User: I have a 94-residue minibinder designed against a capsid protein. How does it sit?

Target: MIPYVLEGGVVAAAEVTIVKTPLIGPNLMFTSLSVLAMDDDNIIATFIEIGIINGTKLIPIDSTPGPFPANTSMTIYWPCMLGAGQGIYAKFSTPTDGDRLTVISHGILEKAVAYDFRASRMGP

Starting design: DDEEDEAFFKSLRKELKEARKEAKKLLKKLKKGDSSNRKELKKELLELMARFFFLWDAFLEHREDDKKRSKDAKKSIKKVFKLLFKIMIKFLSQ

Advisor: The binder's second and third helices lie across the target's strands, around M81 and I108, while its first helix meets the target's M122. The structures, like every effect on binding, are computational predictions rather than measurements.

User: What happens with F to L at position 8 and R to K at position 51?

Advisor: Predicted affinity holds level, so the starting design remains the parent, the best design so far. L8 only grazes the target's M122. K51 still rests against the target's Y115, without arginine's close approach to the like-charged R121.

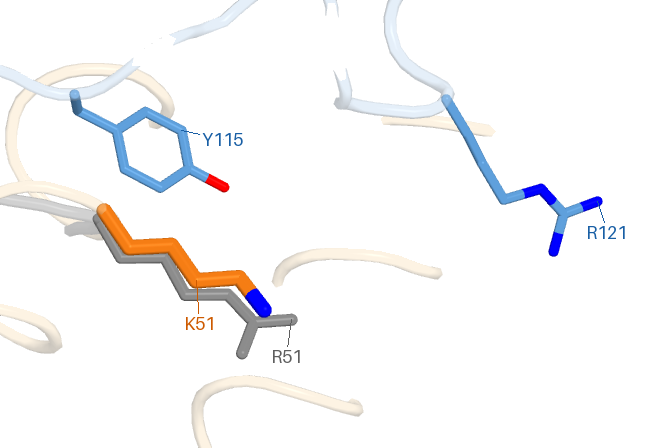
R to K at position 51 near the target's Y115 and R121, with the old side chain gray, the new one orange and target residues blue. These views use one predicted model apiece and draw its polar contacts as dashes; the description keeps to bonds found in a majority of the models.

User: And F to S at position 53 with F to L at position 54?

Advisor: Predicted affinity falls, and the variant cannot be placed reliably. In the parent, F53 covers the target's M81, L82 and G83, and F54 meets its Y115, F117, S120 and M122. Losing hydrophobic surface probably hurts, though either change could be responsible.

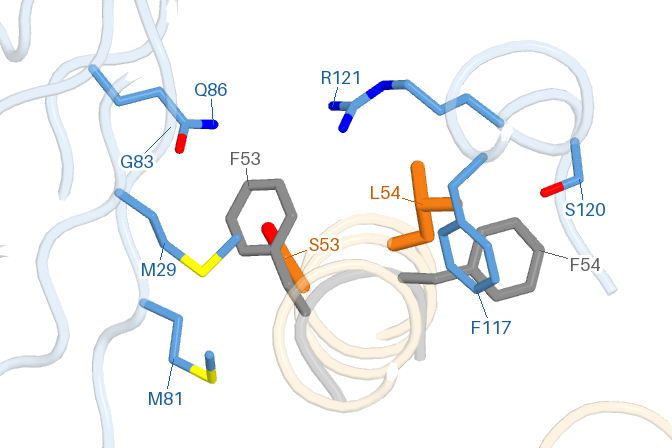
F to S at position 53 and F to L at position 54, with the target's M81, G83, F117 and S120.

User: What about L to Y at both positions 46 and 92?

Advisor: The pair makes predicted affinity fall, leaving no dependable model of the complex. The parent's L46 touches the target's E110 and V113, and its L92 the target's M1 and I108. Tyrosine may be too bulky at one or both sites.

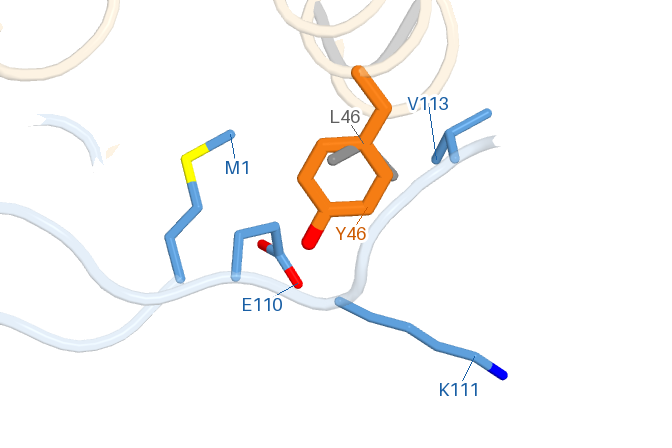
L to Y at position 46, overlaid on the parent's pose near the target's E110 and V113.

User: D to E at position 2, with F to L at position 53?

Advisor: Predicted affinity is about the same. Neither residue at position 2 steadily touches the target. L53 keeps the ring's contacts and adds the target's M29, while the binder's D57 gains a hydrogen bond to Q86. Position 53 apparently need not be aromatic.

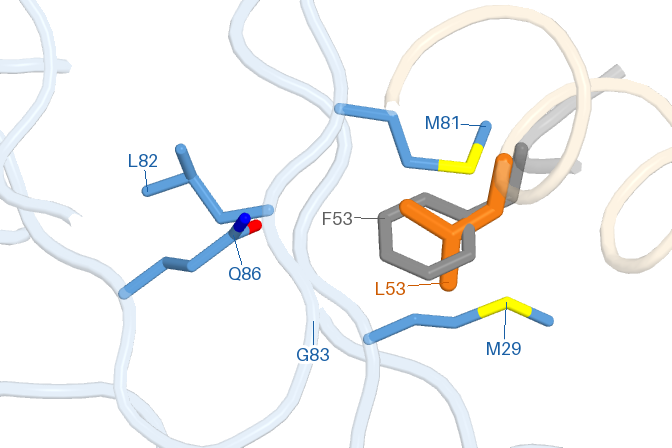
F to L at position 53, beside the target's M29, M81, L82 and G83.

User: How about W to Q at position 56?

Advisor: Predicted affinity rises, and this becomes the parent. Tryptophan spans the target's I52 and W78 through M81; glutamine keeps just the contact with C80 and the hydrogen bond to M81's backbone. The binder's K42 gains a salt bridge to E110, its M49 reaches M81, and its L60 reaches I61. A slimmer hydrogen-bonding residue may let the helix settle better.

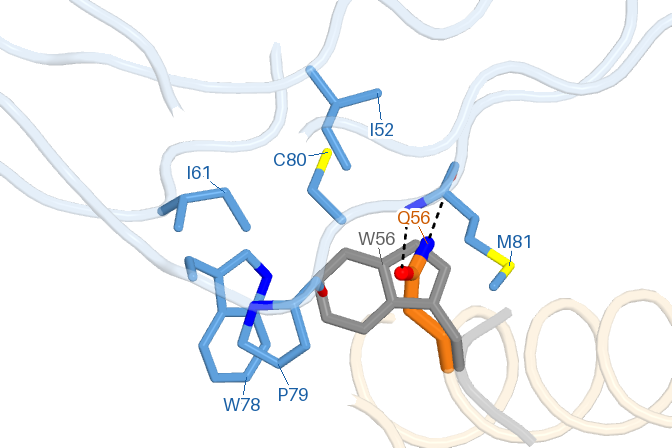
W to Q at position 56, with the target's I52, W78, P79, C80 and M81.

User: R to M at position 63?

Advisor: Predicted affinity falls sharply, and the binding position becomes uncertain. R63, in a binder loop, hydrogen-bonds to the backbone of the target's P60. Methionine's side chain cannot donate that bond, a likely cause.

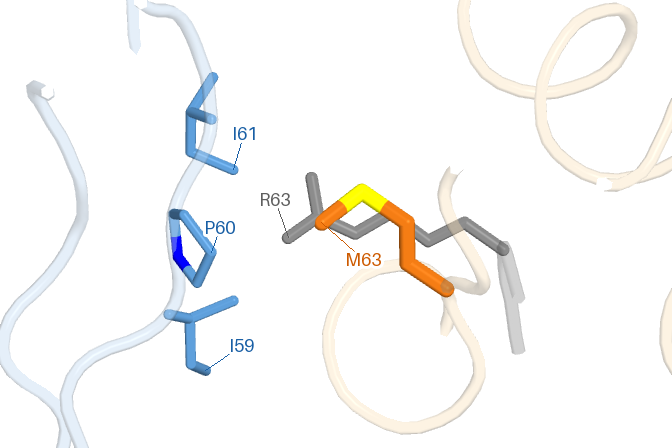
R to M at position 63, near the target's I59, P60 and I61.

User: What does L to F at position 46 do?

Advisor: It brings a large fall in predicted affinity, with no trustworthy placement. The space leucine fills against the target's E110 and V113 seems ill suited to a rigid ring, consistent with the earlier tyrosine variant.

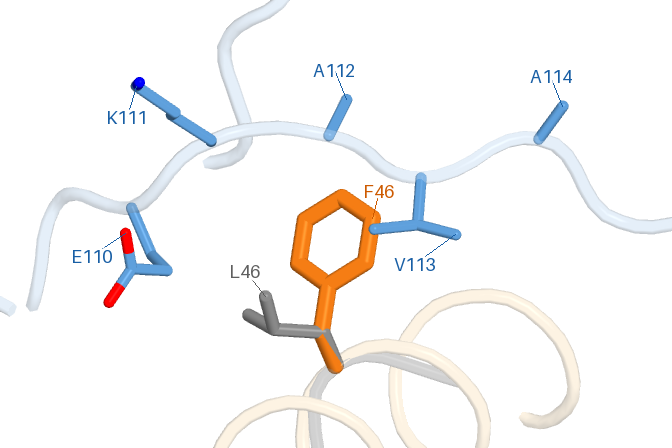
L to F at position 46, overlaid on the parent's pose beside the target's E110 and V113.

User: And R to Y at position 51 with R to K at position 63?

Advisor: Predicted affinity falls. K63 preserves the bond to the target's P60, but Y51 meets the target's F117 instead of Y115. The binder's F54 also loses Y115, while its E47 picks it up. That rearrangement could be the cost, though lysine may contribute.

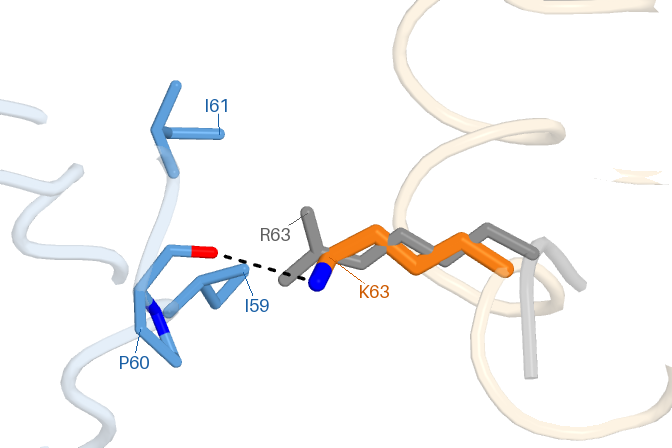
R to K at position 63, with the target's I59, P60 and I61.

User: L to I at position 46, plus K to R at position 74?

Advisor: Here predicted affinity falls steeply, and no reliable complex emerges. The parent's L46 lies against the target's E110 and V113, and its K74 against W78. Isoleucine branches nearer the backbone and may fit poorly, but the changes are not separated.

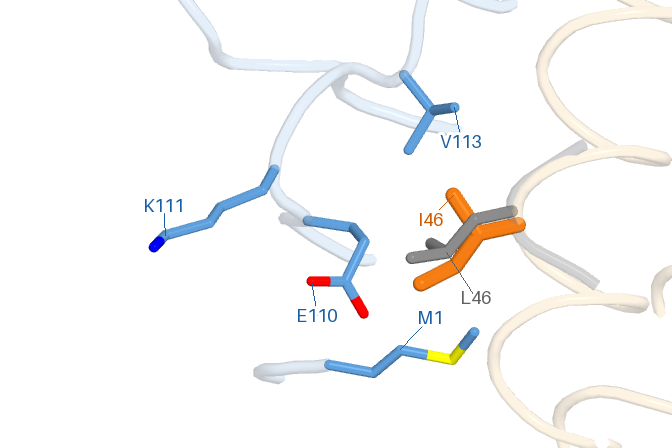
L to I at position 46, near the target's E110, K111 and V113.

User: What about E to Q at position 15 and F to A at position 59?

Advisor: Predicted affinity falls a long way, with the docking left in doubt. The parent's E15 touches the target's M122, and its F59 touches W78. Removing either the charge or the large hydrophobic ring could explain it.

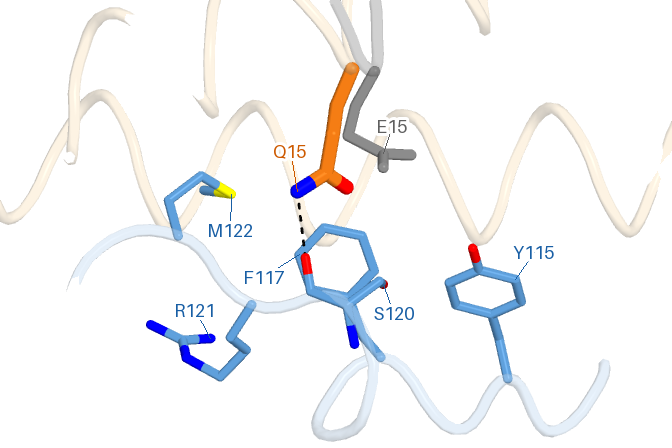
E to Q at position 15, with the target's S120, R121 and M122.

User: M to F at position 88?

Advisor: The fall in predicted affinity is large, and the variant has no settled placement. Flexible M88 fits among the target's M1, T31 and I108, where a stiff ring probably cannot adapt.

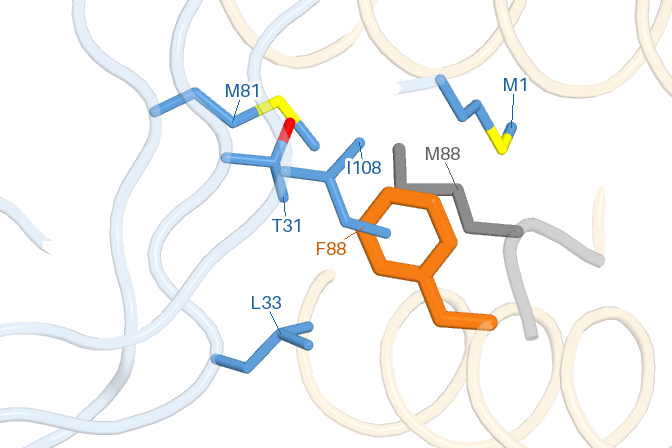
M to F at position 88, among the target's M1, T31 and I108.

User: And K to P at position 74?

Advisor: Predicted affinity falls heavily, without a credible bound arrangement. Besides replacing the lysine that touches the target's W78, proline removes a backbone hydrogen-bond donor and may distort the third helix.

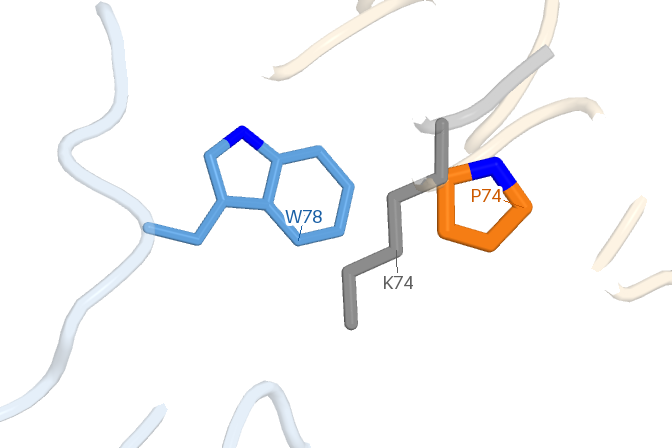
K to P at position 74, beside the target's W78.

User: What about R to I at position 63?

Advisor: Predicted affinity again falls sharply, and the placement is unreliable. Like methionine, isoleucine offers no side-chain donor for the target's P60 backbone, which suggests that this bond matters.

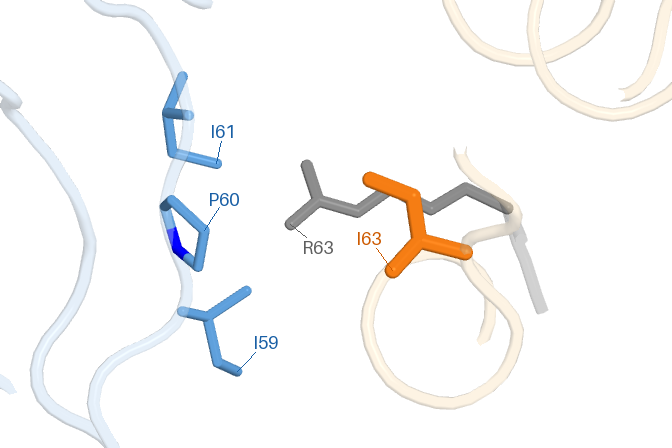
R to I at position 63, near the target's I59, P60 and I61.

User: How does F to V at position 81 fare?

Advisor: Predicted affinity rises greatly, making this the new parent. Phenylalanine touches the target's T31 and P79; valine touches P79 and C80. The binder's F85 now reaches T31 and S32, and its A50 reaches Y115, although its L45, Q56 and L60 lose their packing against M1, C80 and I61. The smaller residue may let the third helix seat better.

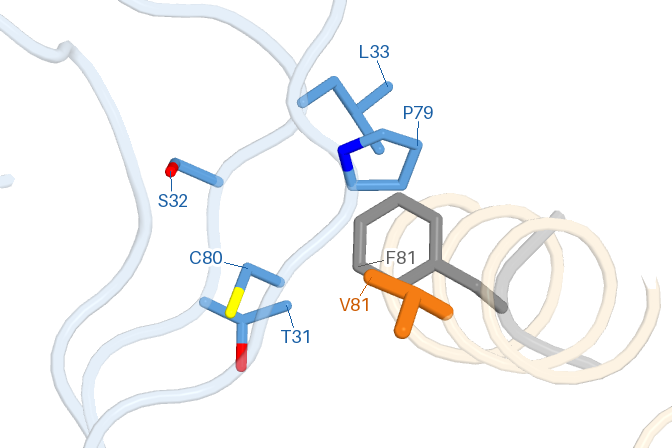
F to V at position 81, with the target's T31, P79 and C80.

User: F to V at position 52, together with F to Y at position 85?

Advisor: Predicted affinity rises, and both changes carry forward. V52 keeps the target's M81, and Y85 keeps its T31, S32, L33 and I108. The binder's V81 and L84 now also touch the target's M81, and its K82 meets L33. Closer packing may explain the gain, but neither change can be credited alone.

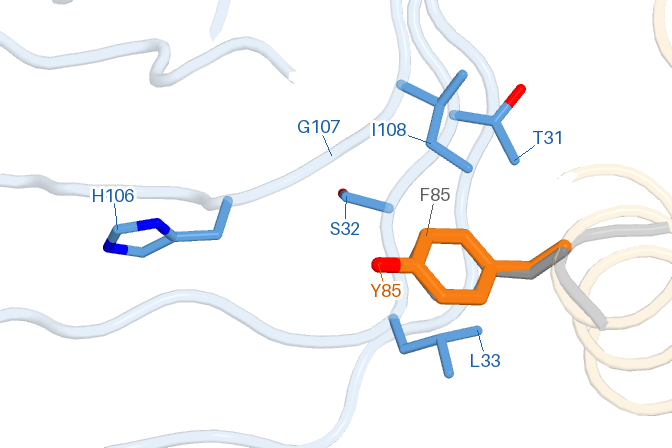
F to Y at position 85, against the target's T31, S32, L33 and I108.

User: What about K to R at position 74 and L to M at position 92?

Advisor: Predicted affinity stays level, so the parent stands. In this parent, K74 hydrogen-bonds to the target's I61 backbone and forms a salt bridge with D62; arginine does both. M92, like leucine, touches the target's M1, P3 and I108.

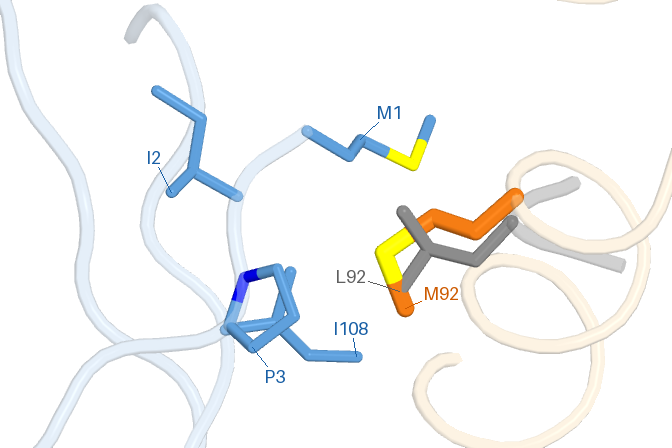
L to M at position 92, with the target's M1, P3 and I108.

User: And R to K at position 51 with L to K at position 92?

Advisor: There is little difference in predicted affinity, and neither change is kept. K51 retains the target's Y115, while K92 keeps P3 but loses M1 and I108. The binder's E15 gains a hydrogen bond to the target's R121 backbone. Position 92, near the chain's end, seems fairly tolerant.

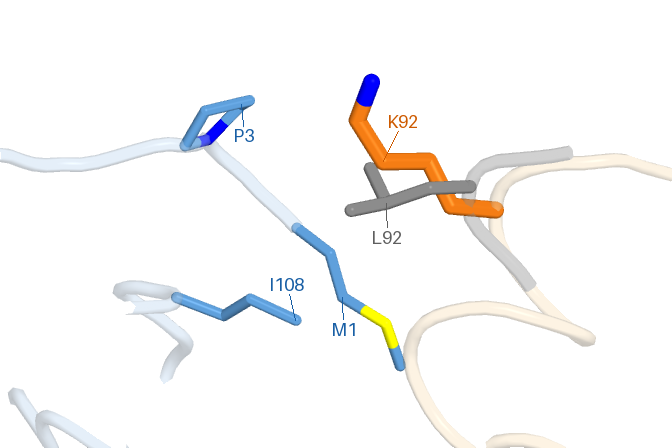
L to K at position 92, near the target's M1, P3 and I108.

User: L to I at position 60, with K to Y at position 78?

Advisor: Predicted affinity is essentially unchanged, and the parent stays. I60 settles against the target's I61, which leucine only brushes. Y78 trades lysine's salt bridge with the target's D62 for a hydrogen bond, keeping P79 and adding W78. The binder's L46 also reaches K111. Gains and losses may cancel.

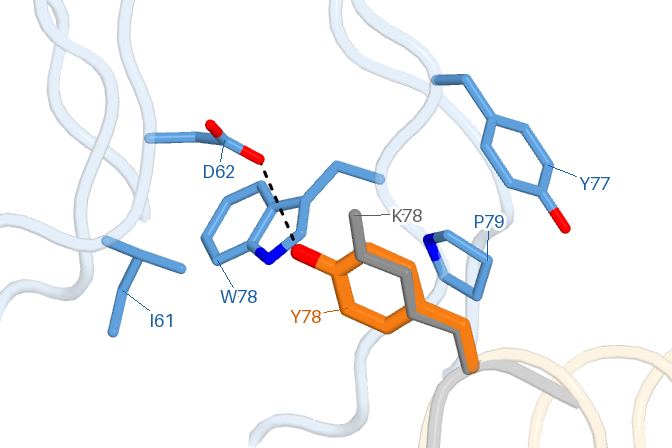
K to Y at position 78, with the target's D62, W78 and P79.

User: Which design is best overall?

Advisor: The one combining W to Q at position 56, F to V at positions 52 and 81, and F to Y at position 85. Its predicted affinity is far above the starting design's, and its interface is modelled with confidence.

Final design: DDEEDEAFFKSLRKELKEARKEAKKLLKKLKKGDSSNRKELKKELLELMARVFFLQDAFLEHREDDKKRSKDAKKSIKKVVKLLYKIMIKFLSQ

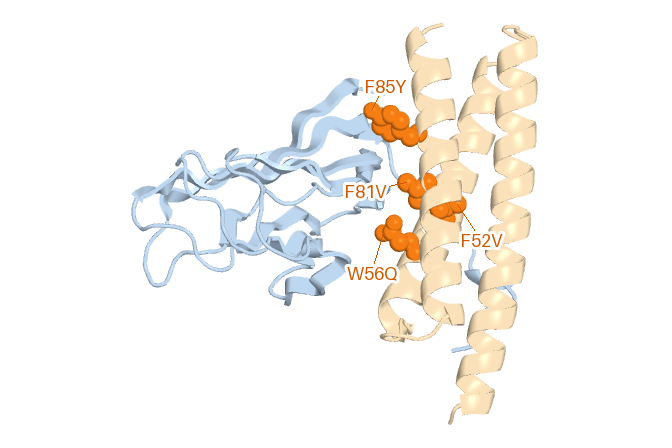
The final complex, with the target pale blue, the binder pale orange and side chains that differ from the start as orange spheres.

User: So what does this target want from a binder?

Advisor: The predictions favor compact residues around the target's P79 to M81: valine at binder position 81, a hydrogen-bonding glutamine at 56, and possibly valine at 52. Hydrophobic contact comes from phenylalanine or leucine at binder position 53, phenylalanine at 54, leucine at 46, methionine at 88 and an aromatic residue at 85.

They also favor arginine at binder position 63 for the target's P60 backbone, and the best model pairs the binder's K42 with E110 and its K74 and K78 with D62. Binder positions 51 and 92 allow some variation. The predictions argue against rings at 46 and 88, bulky aromatics at 56 and 81, nonpolar residues at 63, and proline at 74.